Designing a minibinder against ClpS

The target is ClpS, the adaptor that delivers substrates to the bacterial Clp protease, here from an unclassified member of the Flavobacteriaceae.

Target sequence: MVIRSLYKKIDFSTNPKVNPEDERQPIVKTERKHELILFNDEVNTFDYVTKTLMAVCDHTFIQAQQCTYIVHFSGKCVVKTGSISDLESRCIRLLDAGLTAEIV

The starting binder is a helical miniprotein of 76 residues: SNNVDVEAIQQAAYEILSAFMNGEPMDLDENIRKLRALIAELEAAPEQTQEVRDNIEYVKFILRILKGEKAKREAQ

In silico complex, binder last:
């Protein structure tokens, strides 16, 4: 499926402009990196979620659309990685925007 | 001779994707034709900058989504 192959190319690092191959490689293990996960919901529109990801997670327009599509199709998407303190503030902002998110 | 308006093309493609994802009714054949026309416009740009190439892949991504939906409906 072409759409699924595009999902495999999505970078889950803290710098979405960087396009490494796989989020499992290379992962820095010296300091724990957390993942901010966005979950699908039946309330928010594609446009709203896309624009919110750009504002909260620093996604480009194209990246936010791809993540929003993945959330809809696959149920969830890692939208940012980083320190717990950085992700906590972003997670609160996603929750305040009416989205369903958590840090792992 | 033509400067391709990447921003206008990106916005047009986005409107199609957004409508599709929000479950809005659409004519799949018409929107597939529109997406192909946007790709052709980008491919005809005299300078194939990274921005132009990125937008070709973006519009192709949306095109594959609509073509997949069309194929799914035809199989039912």

The site is a mostly helical surface of the target. It includes the aromatic Phe46, Phe61, Tyr69, His72 and Phe73, the aliphatic Ile62, and the polar Thr45, Asp47, Gln65 and Gln66. The binder faces it with helices 1 and 3.

All structures and outcomes here come from a structural model, so they are plausible predictions that no experiment has checked. Each variant is built on the best design so far, called the parent, and compared with it. Mutations are always in the binder.

Q: What does Leu17Lys, in helix 1, do?

A: Predicted binding is much weaker. The parent's Leu17 rests against the target's Phe46 and Gln65, whereas with lysine the model cannot place the binder reliably. A charged side chain is probably a poor replacement for a hydrocarbon one beside an aromatic ring. Leu17 stays.

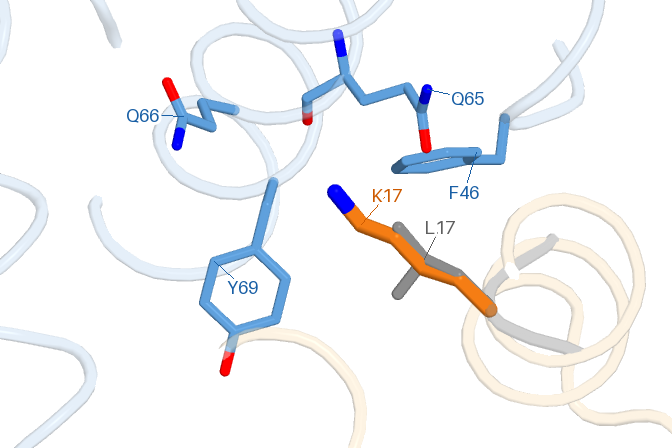
Leu17Lys laid onto the parent's pose near the target's Phe46, Gln65, Gln66 and Tyr69, with the old side chain gray, the new one orange and target residues blue. In every panel, a dashed line is a polar contact in that particular model; the discussion ignores those that don't recur across predictions.

Q: How does Tyr58Asp, in helix 3, fare?

A: By the model, this variant is far less likely to bind. Tyr58 lies against the target's Ile62 and Gln65 and hydrogen-bonds to that glutamine. With aspartate, no dependable pose emerges. The short, charged side chain presumably supplies neither the ring's surface nor its reach, and the parent stands.

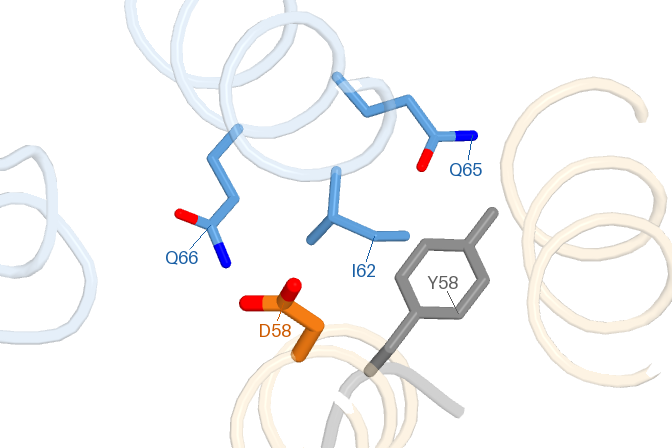
Tyr58Asp with the target's Ile62, Gln65 and Gln66.

Q: What happens when Ser18Val in helix 1 is combined with Ile65Leu in helix 3?

A: The pair greatly weakens predicted binding. In the parent, Ser18 only grazes the target's Phe46, and Ile65 leans on the target's Tyr69. The variant's placement is uncertain. Valine removes a hydroxyl and leucine moves a branch point, but either or both could be responsible. Neither is kept.

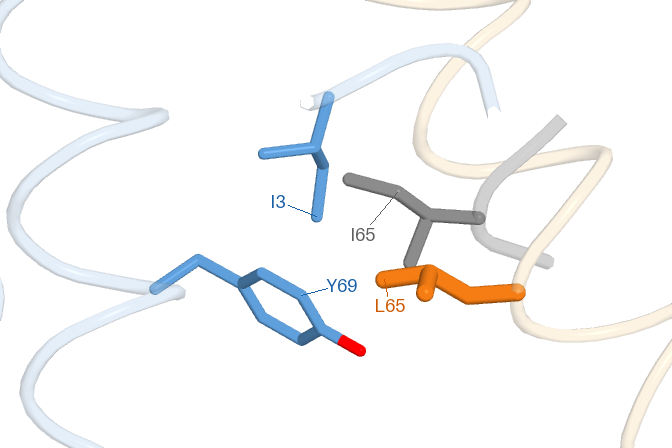
Ile65Leu with the target's Ile3 and Tyr69.

Q: And Asn3Ala, near the binder's N-terminus?

A: Predicted binding is essentially unchanged. Neither asparagine nor alanine makes lasting contact with the target from this loop, which probably explains the indifference. The parent keeps Asn3.

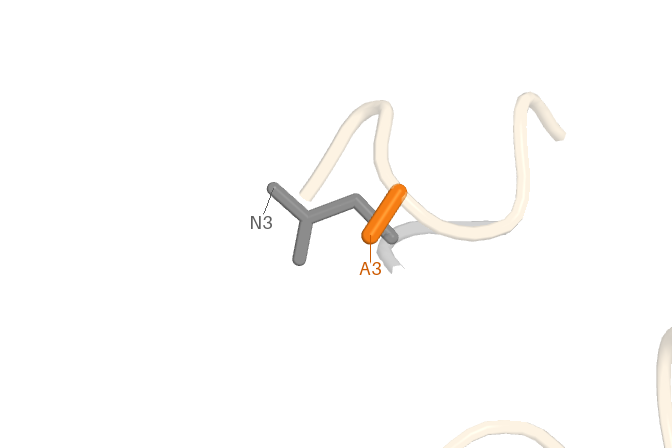
Asn3Ala, with the old binder laid onto the new pose and no target residue close enough to draw.

Q: What is the effect of Asn22Met, in helix 1?

A: The model makes binding much less likely. Asn22 just brushes the target's Phe46, yet replacing its polar amide with a flexible, nonpolar chain leaves no trustworthy pose. So faint a contact does not explain so large a loss. The mutation is dropped.

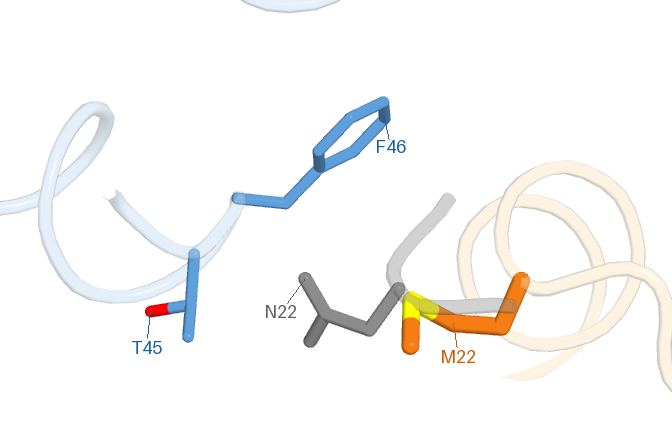
Asn22Met with the target's Thr45 and Phe46.

Q: What comes of Tyr14Arg, also in helix 1?

A: Predicted binding becomes far weaker. Tyr14 nestles among the target's Phe46, Asp47, Phe61 and Gln65 and hydrogen-bonds to Asp47. Arginine could in principle pair with that aspartate, but the model finds no convincing arrangement. The tyrosine ring's fit between the target's aromatic residues seems to matter more than an opposite charge. Tyr14 remains.

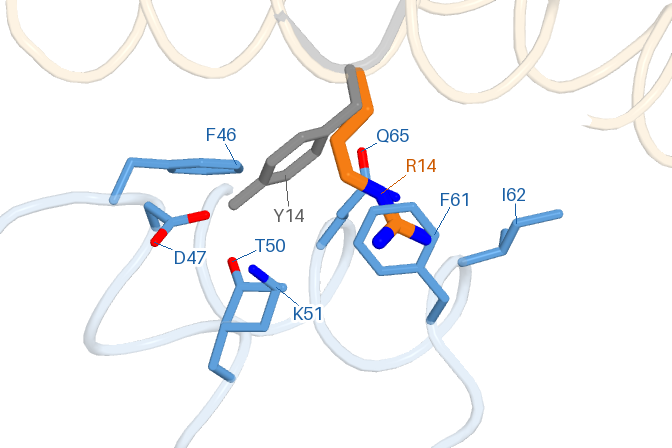
Tyr14Arg laid onto the parent's pose among target residues including Phe46, Asp47, Phe61 and Gln65.

Q: How does the binder respond to Phe61Trp, in helix 3?

A: Its predicted binding is much stronger. The old phenylalanine and the new tryptophan both lie against the target's Gln66 and Tyr69. Since the partners are the same, a reasonable inference is that the broader indole ring covers them more fully. This variant becomes the parent.

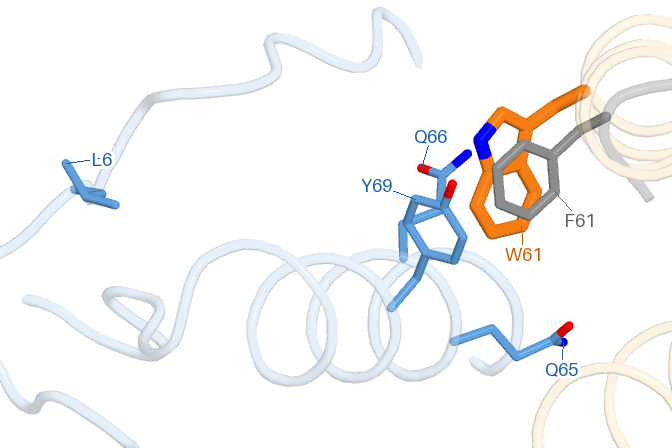
The binder's Phe61Trp with the target's Leu6, Gln65, Gln66 and Tyr69.

Q: What does Gln11Glu do in helix 1?

A: The variant is about as likely to bind as its parent, by the model. Gln11 skims the target's Phe61, and glutamate has no persistent contact. Both the lost touch and the added charge appear to matter little at this edge of the interface. Gln11 is retained.

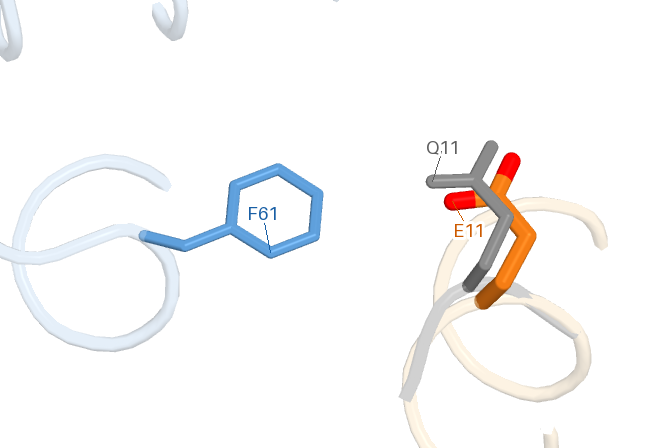
Gln11Glu with the target's Phe61.

Q: What if Asn22Met is made on this parent, together with Asp54Ala in helix 3?

A: Much weaker binding is predicted. In the Trp61 parent, Asn22 hydrogen-bonds to the backbone of the target's Phe46. Methionine cannot replace that bond and makes no stable contact. Binder position 54 only grazes the target's Ile62, before and after. Methionine's earlier result makes it the likelier cause, though Asp54Ala is not tested alone. Both are set aside.

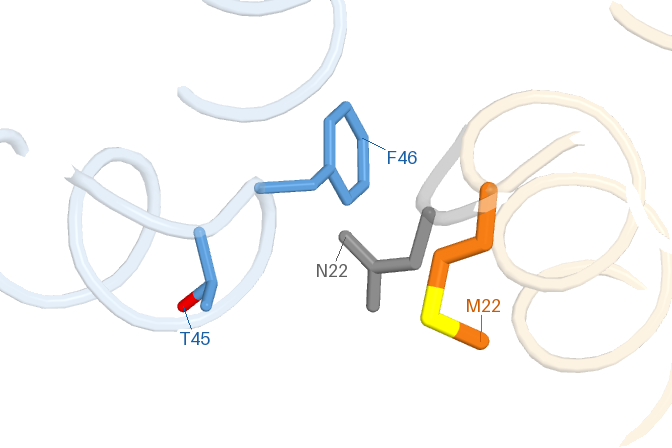
Asn22Met with the target's Thr45 and Phe46.

Q: What about Asn22His?

A: Predicted binding is stronger. Histidine preserves the hydrogen bond to the backbone of the target's Phe46 and also settles against Thr45 and Phe46 there. Nearby, the binder's Ser18 gains a hydrogen bond to the target's Asp47. A ring that offers both a polar nitrogen and a flat surface seems to suit this spot, consistent with the losses seen with methionine. His22 joins Trp61 in the parent.

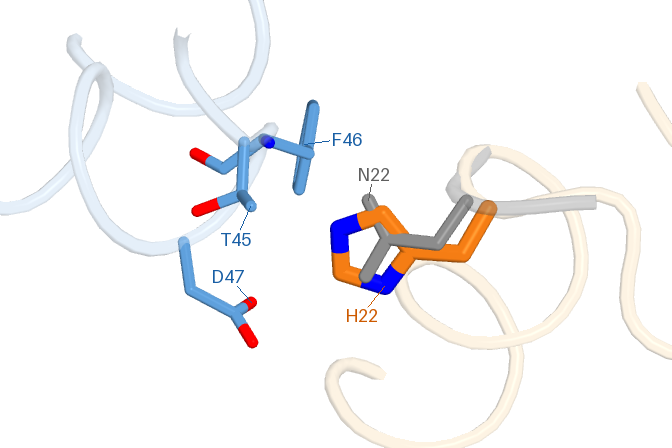
Asn22His with the target's Thr45, Phe46 and Asp47.

Q: What follows from Asn31Ser, in helix 2?

A: There is no appreciable change in predicted binding. Neither small polar side chain engages the target in a sustained way, so the interface has little apparent reason to respond. The parent is unchanged.

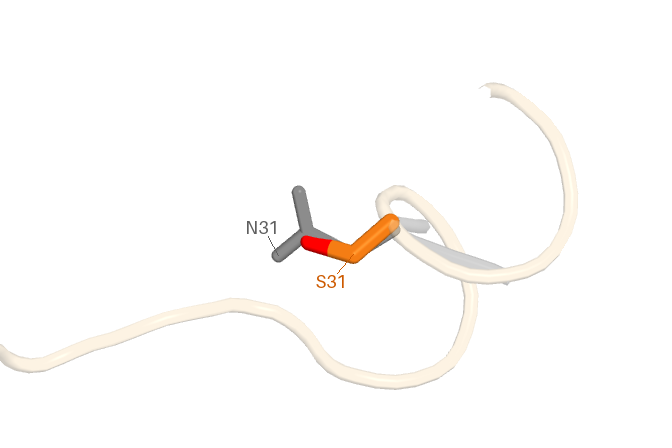
Asn31Ser, with no target residue near enough to be shown.

Q: How do Tyr14Leu and Asp54Trp fare together?

A: This design is much less likely to bind, by the model, and it adopts a different pose. Tyr14 had contacted the target's Phe46 and Phe61 and hydrogen-bonded to Asp47; Leu14 instead meets the target's Ile62, Gln65, Gln66 and Tyr69. Where Asp54 hardly reached the target's Ile62, Trp54 lies against its Phe12, Asn15, Gln66 and Ile70 and hydrogen-bonds to the Phe12 backbone. Losing the tyrosine, adding bulk, or both may displace the binder, and the new contacts apparently do not compensate. Neither mutation is carried forward.

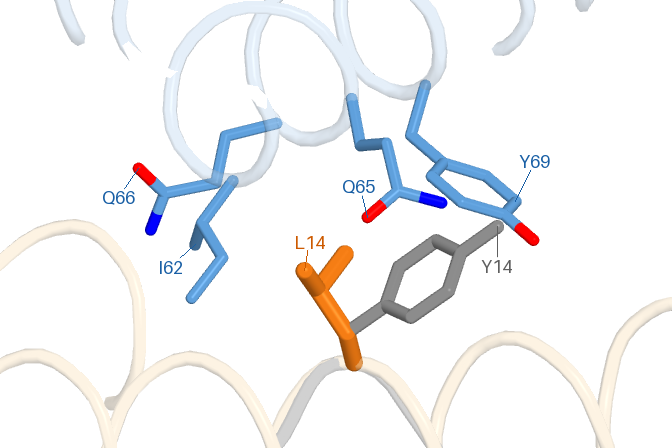
Tyr14Leu, with the old binder laid onto the new pose beside the target's Ile62, Gln65, Gln66 and Tyr69.

Q: What happens with Glu15Pro, in helix 1, plus Asn31Ser?

A: The pair strengthens predicted binding. Neither position holds a contact with the target, before or after. Elsewhere, the binder's Gln10 now reaches the target's Ile62, and its Tyr14 lies against Asp47 as well as hydrogen-bonding to it. Asn31Ser alone made no difference on this parent, which points to the proline, by itself or with the serine. Proline usually disrupts helices and might subtly reshape this one, but the contacts do not establish a mechanism. Both mutations enter the parent.

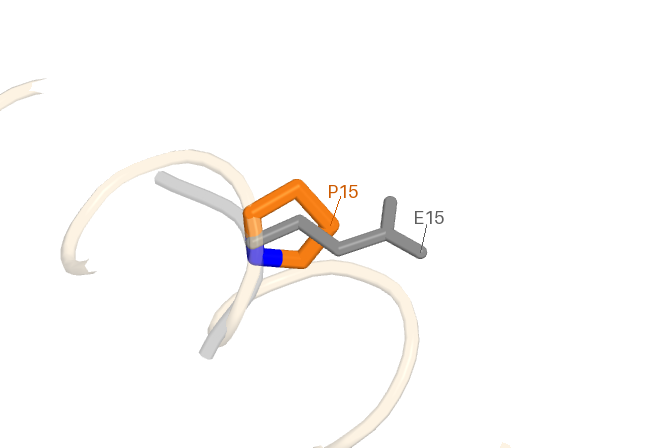
Glu15Pro, with the old binder laid onto the new pose and no target residue within drawing range.

Q: What do Tyr58Phe and Ile65Arg do together in helix 3?

A: Binding becomes far less likely, according to the model, which no longer settles on a pose. Phenylalanine lacks the hydroxyl that lets Tyr58 hydrogen-bond to the target's Gln65. Arginine brings length and charge where Ile65 offers a compact nonpolar surface to the target's Tyr69. Either could be costly, and this variant cannot separate them. The parent keeps both residues.

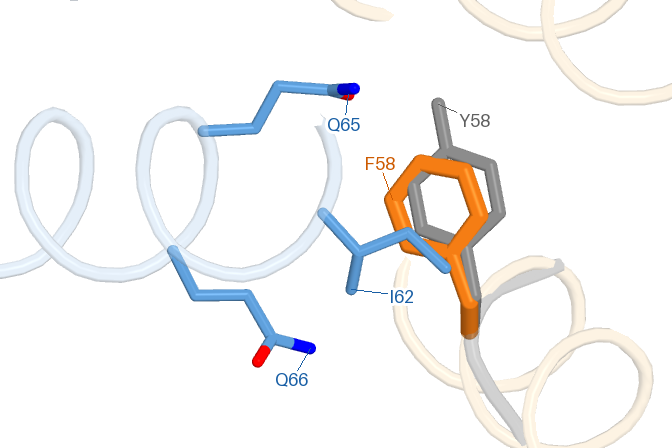
Tyr58Phe laid onto the parent's pose by the target's Ile62, Gln65 and Gln66.

Q: What is the result of Met21Lys, in helix 1?

A: Predicted binding is much weaker. Met21 tucks into an aromatic cluster of the target's Phe46, Tyr69, His72 and Phe73, while the lysine variant cannot be positioned with confidence. The side chains are similar in length and flexibility, so the cost of burying a charge is the likely reason. Met21 stays.

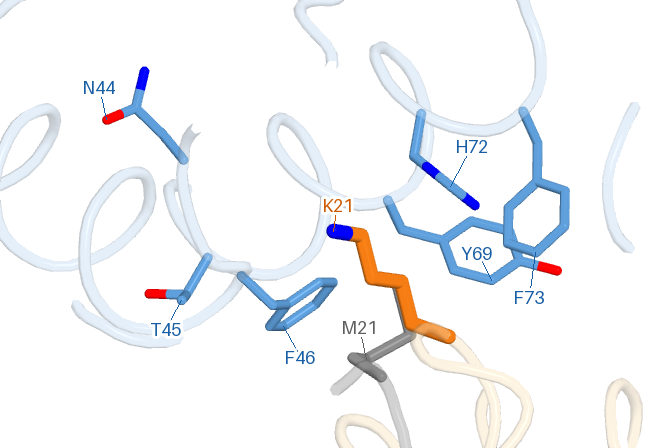
Met21Lys with target residues including Phe46, Tyr69, His72 and Phe73.

Q: How does Leu17Phe fare?

A: The model predicts far weaker binding. Leu17 touches the target's Phe46 and Gln65, whereas Phe17 keeps Gln65 but trades Phe46 for Tyr69. The binder's Tyr14 also loses the target's Phe46, and its His22 no longer rests against Thr45 and Asp47. The larger ring may push helix 1 out of position. Taken with Leu17Lys, this suggests that the position needs the right shape as well as nonpolar character. Leu17 is kept.

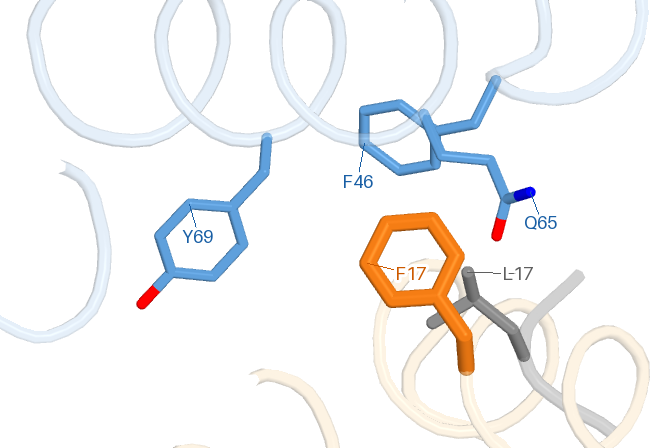
Leu17Phe with the target's Phe46, Gln65 and Tyr69.

The best design overall carries Glu15Pro, Asn22His, Asn31Ser and Phe61Trp. Its predicted binding is much stronger than the starting binder's, and the model is confident of its interface.

Final sequence: SNNVDVEAIQQAAYPILSAFMHGEPMDLDESIRKLRALIAELEAAPEQTQEVRDNIEYVKWILRILKGEKAKREAQ

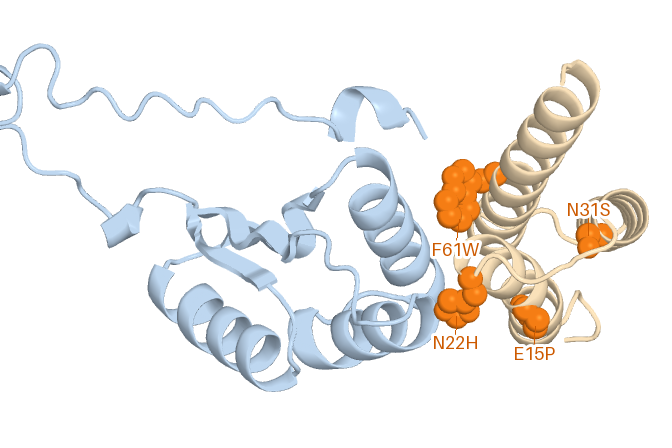
The whole final complex, with the target pale blue, the binder pale orange and side chains that differ from the start as orange spheres.

What does this target want from a binder? On helix 1, the predictions favor a tyrosine at 14 that fits against the target's Phe46 and Phe61 and hydrogen-bonds to Asp47, a leucine-sized nonpolar residue at 17, and an uncharged methionine at 21 in the aromatic cluster. At 22 they favor histidine, which combines packing with a hydrogen bond to the target's Phe46 backbone. The binder's Gln10 and Ser18 add supporting contacts, and Pro15 with Ser31 appears to help indirectly.

On helix 3, they favor tyrosine at 58 against the target's Ile62 and Gln65, and a broad tryptophan ring at 61 over its Gln66 and Tyr69. Isoleucine at 65 is the cautious choice, since its replacements appear only in pairs.

The predictions argue against arginine at binder position 14, lysine at 17 or 21, aspartate at 58, phenylalanine at 17 and methionine at 22. Overall, they favor closely fitted, uncharged side chains, with polar groups placed where the target offers a hydrogen-bond partner.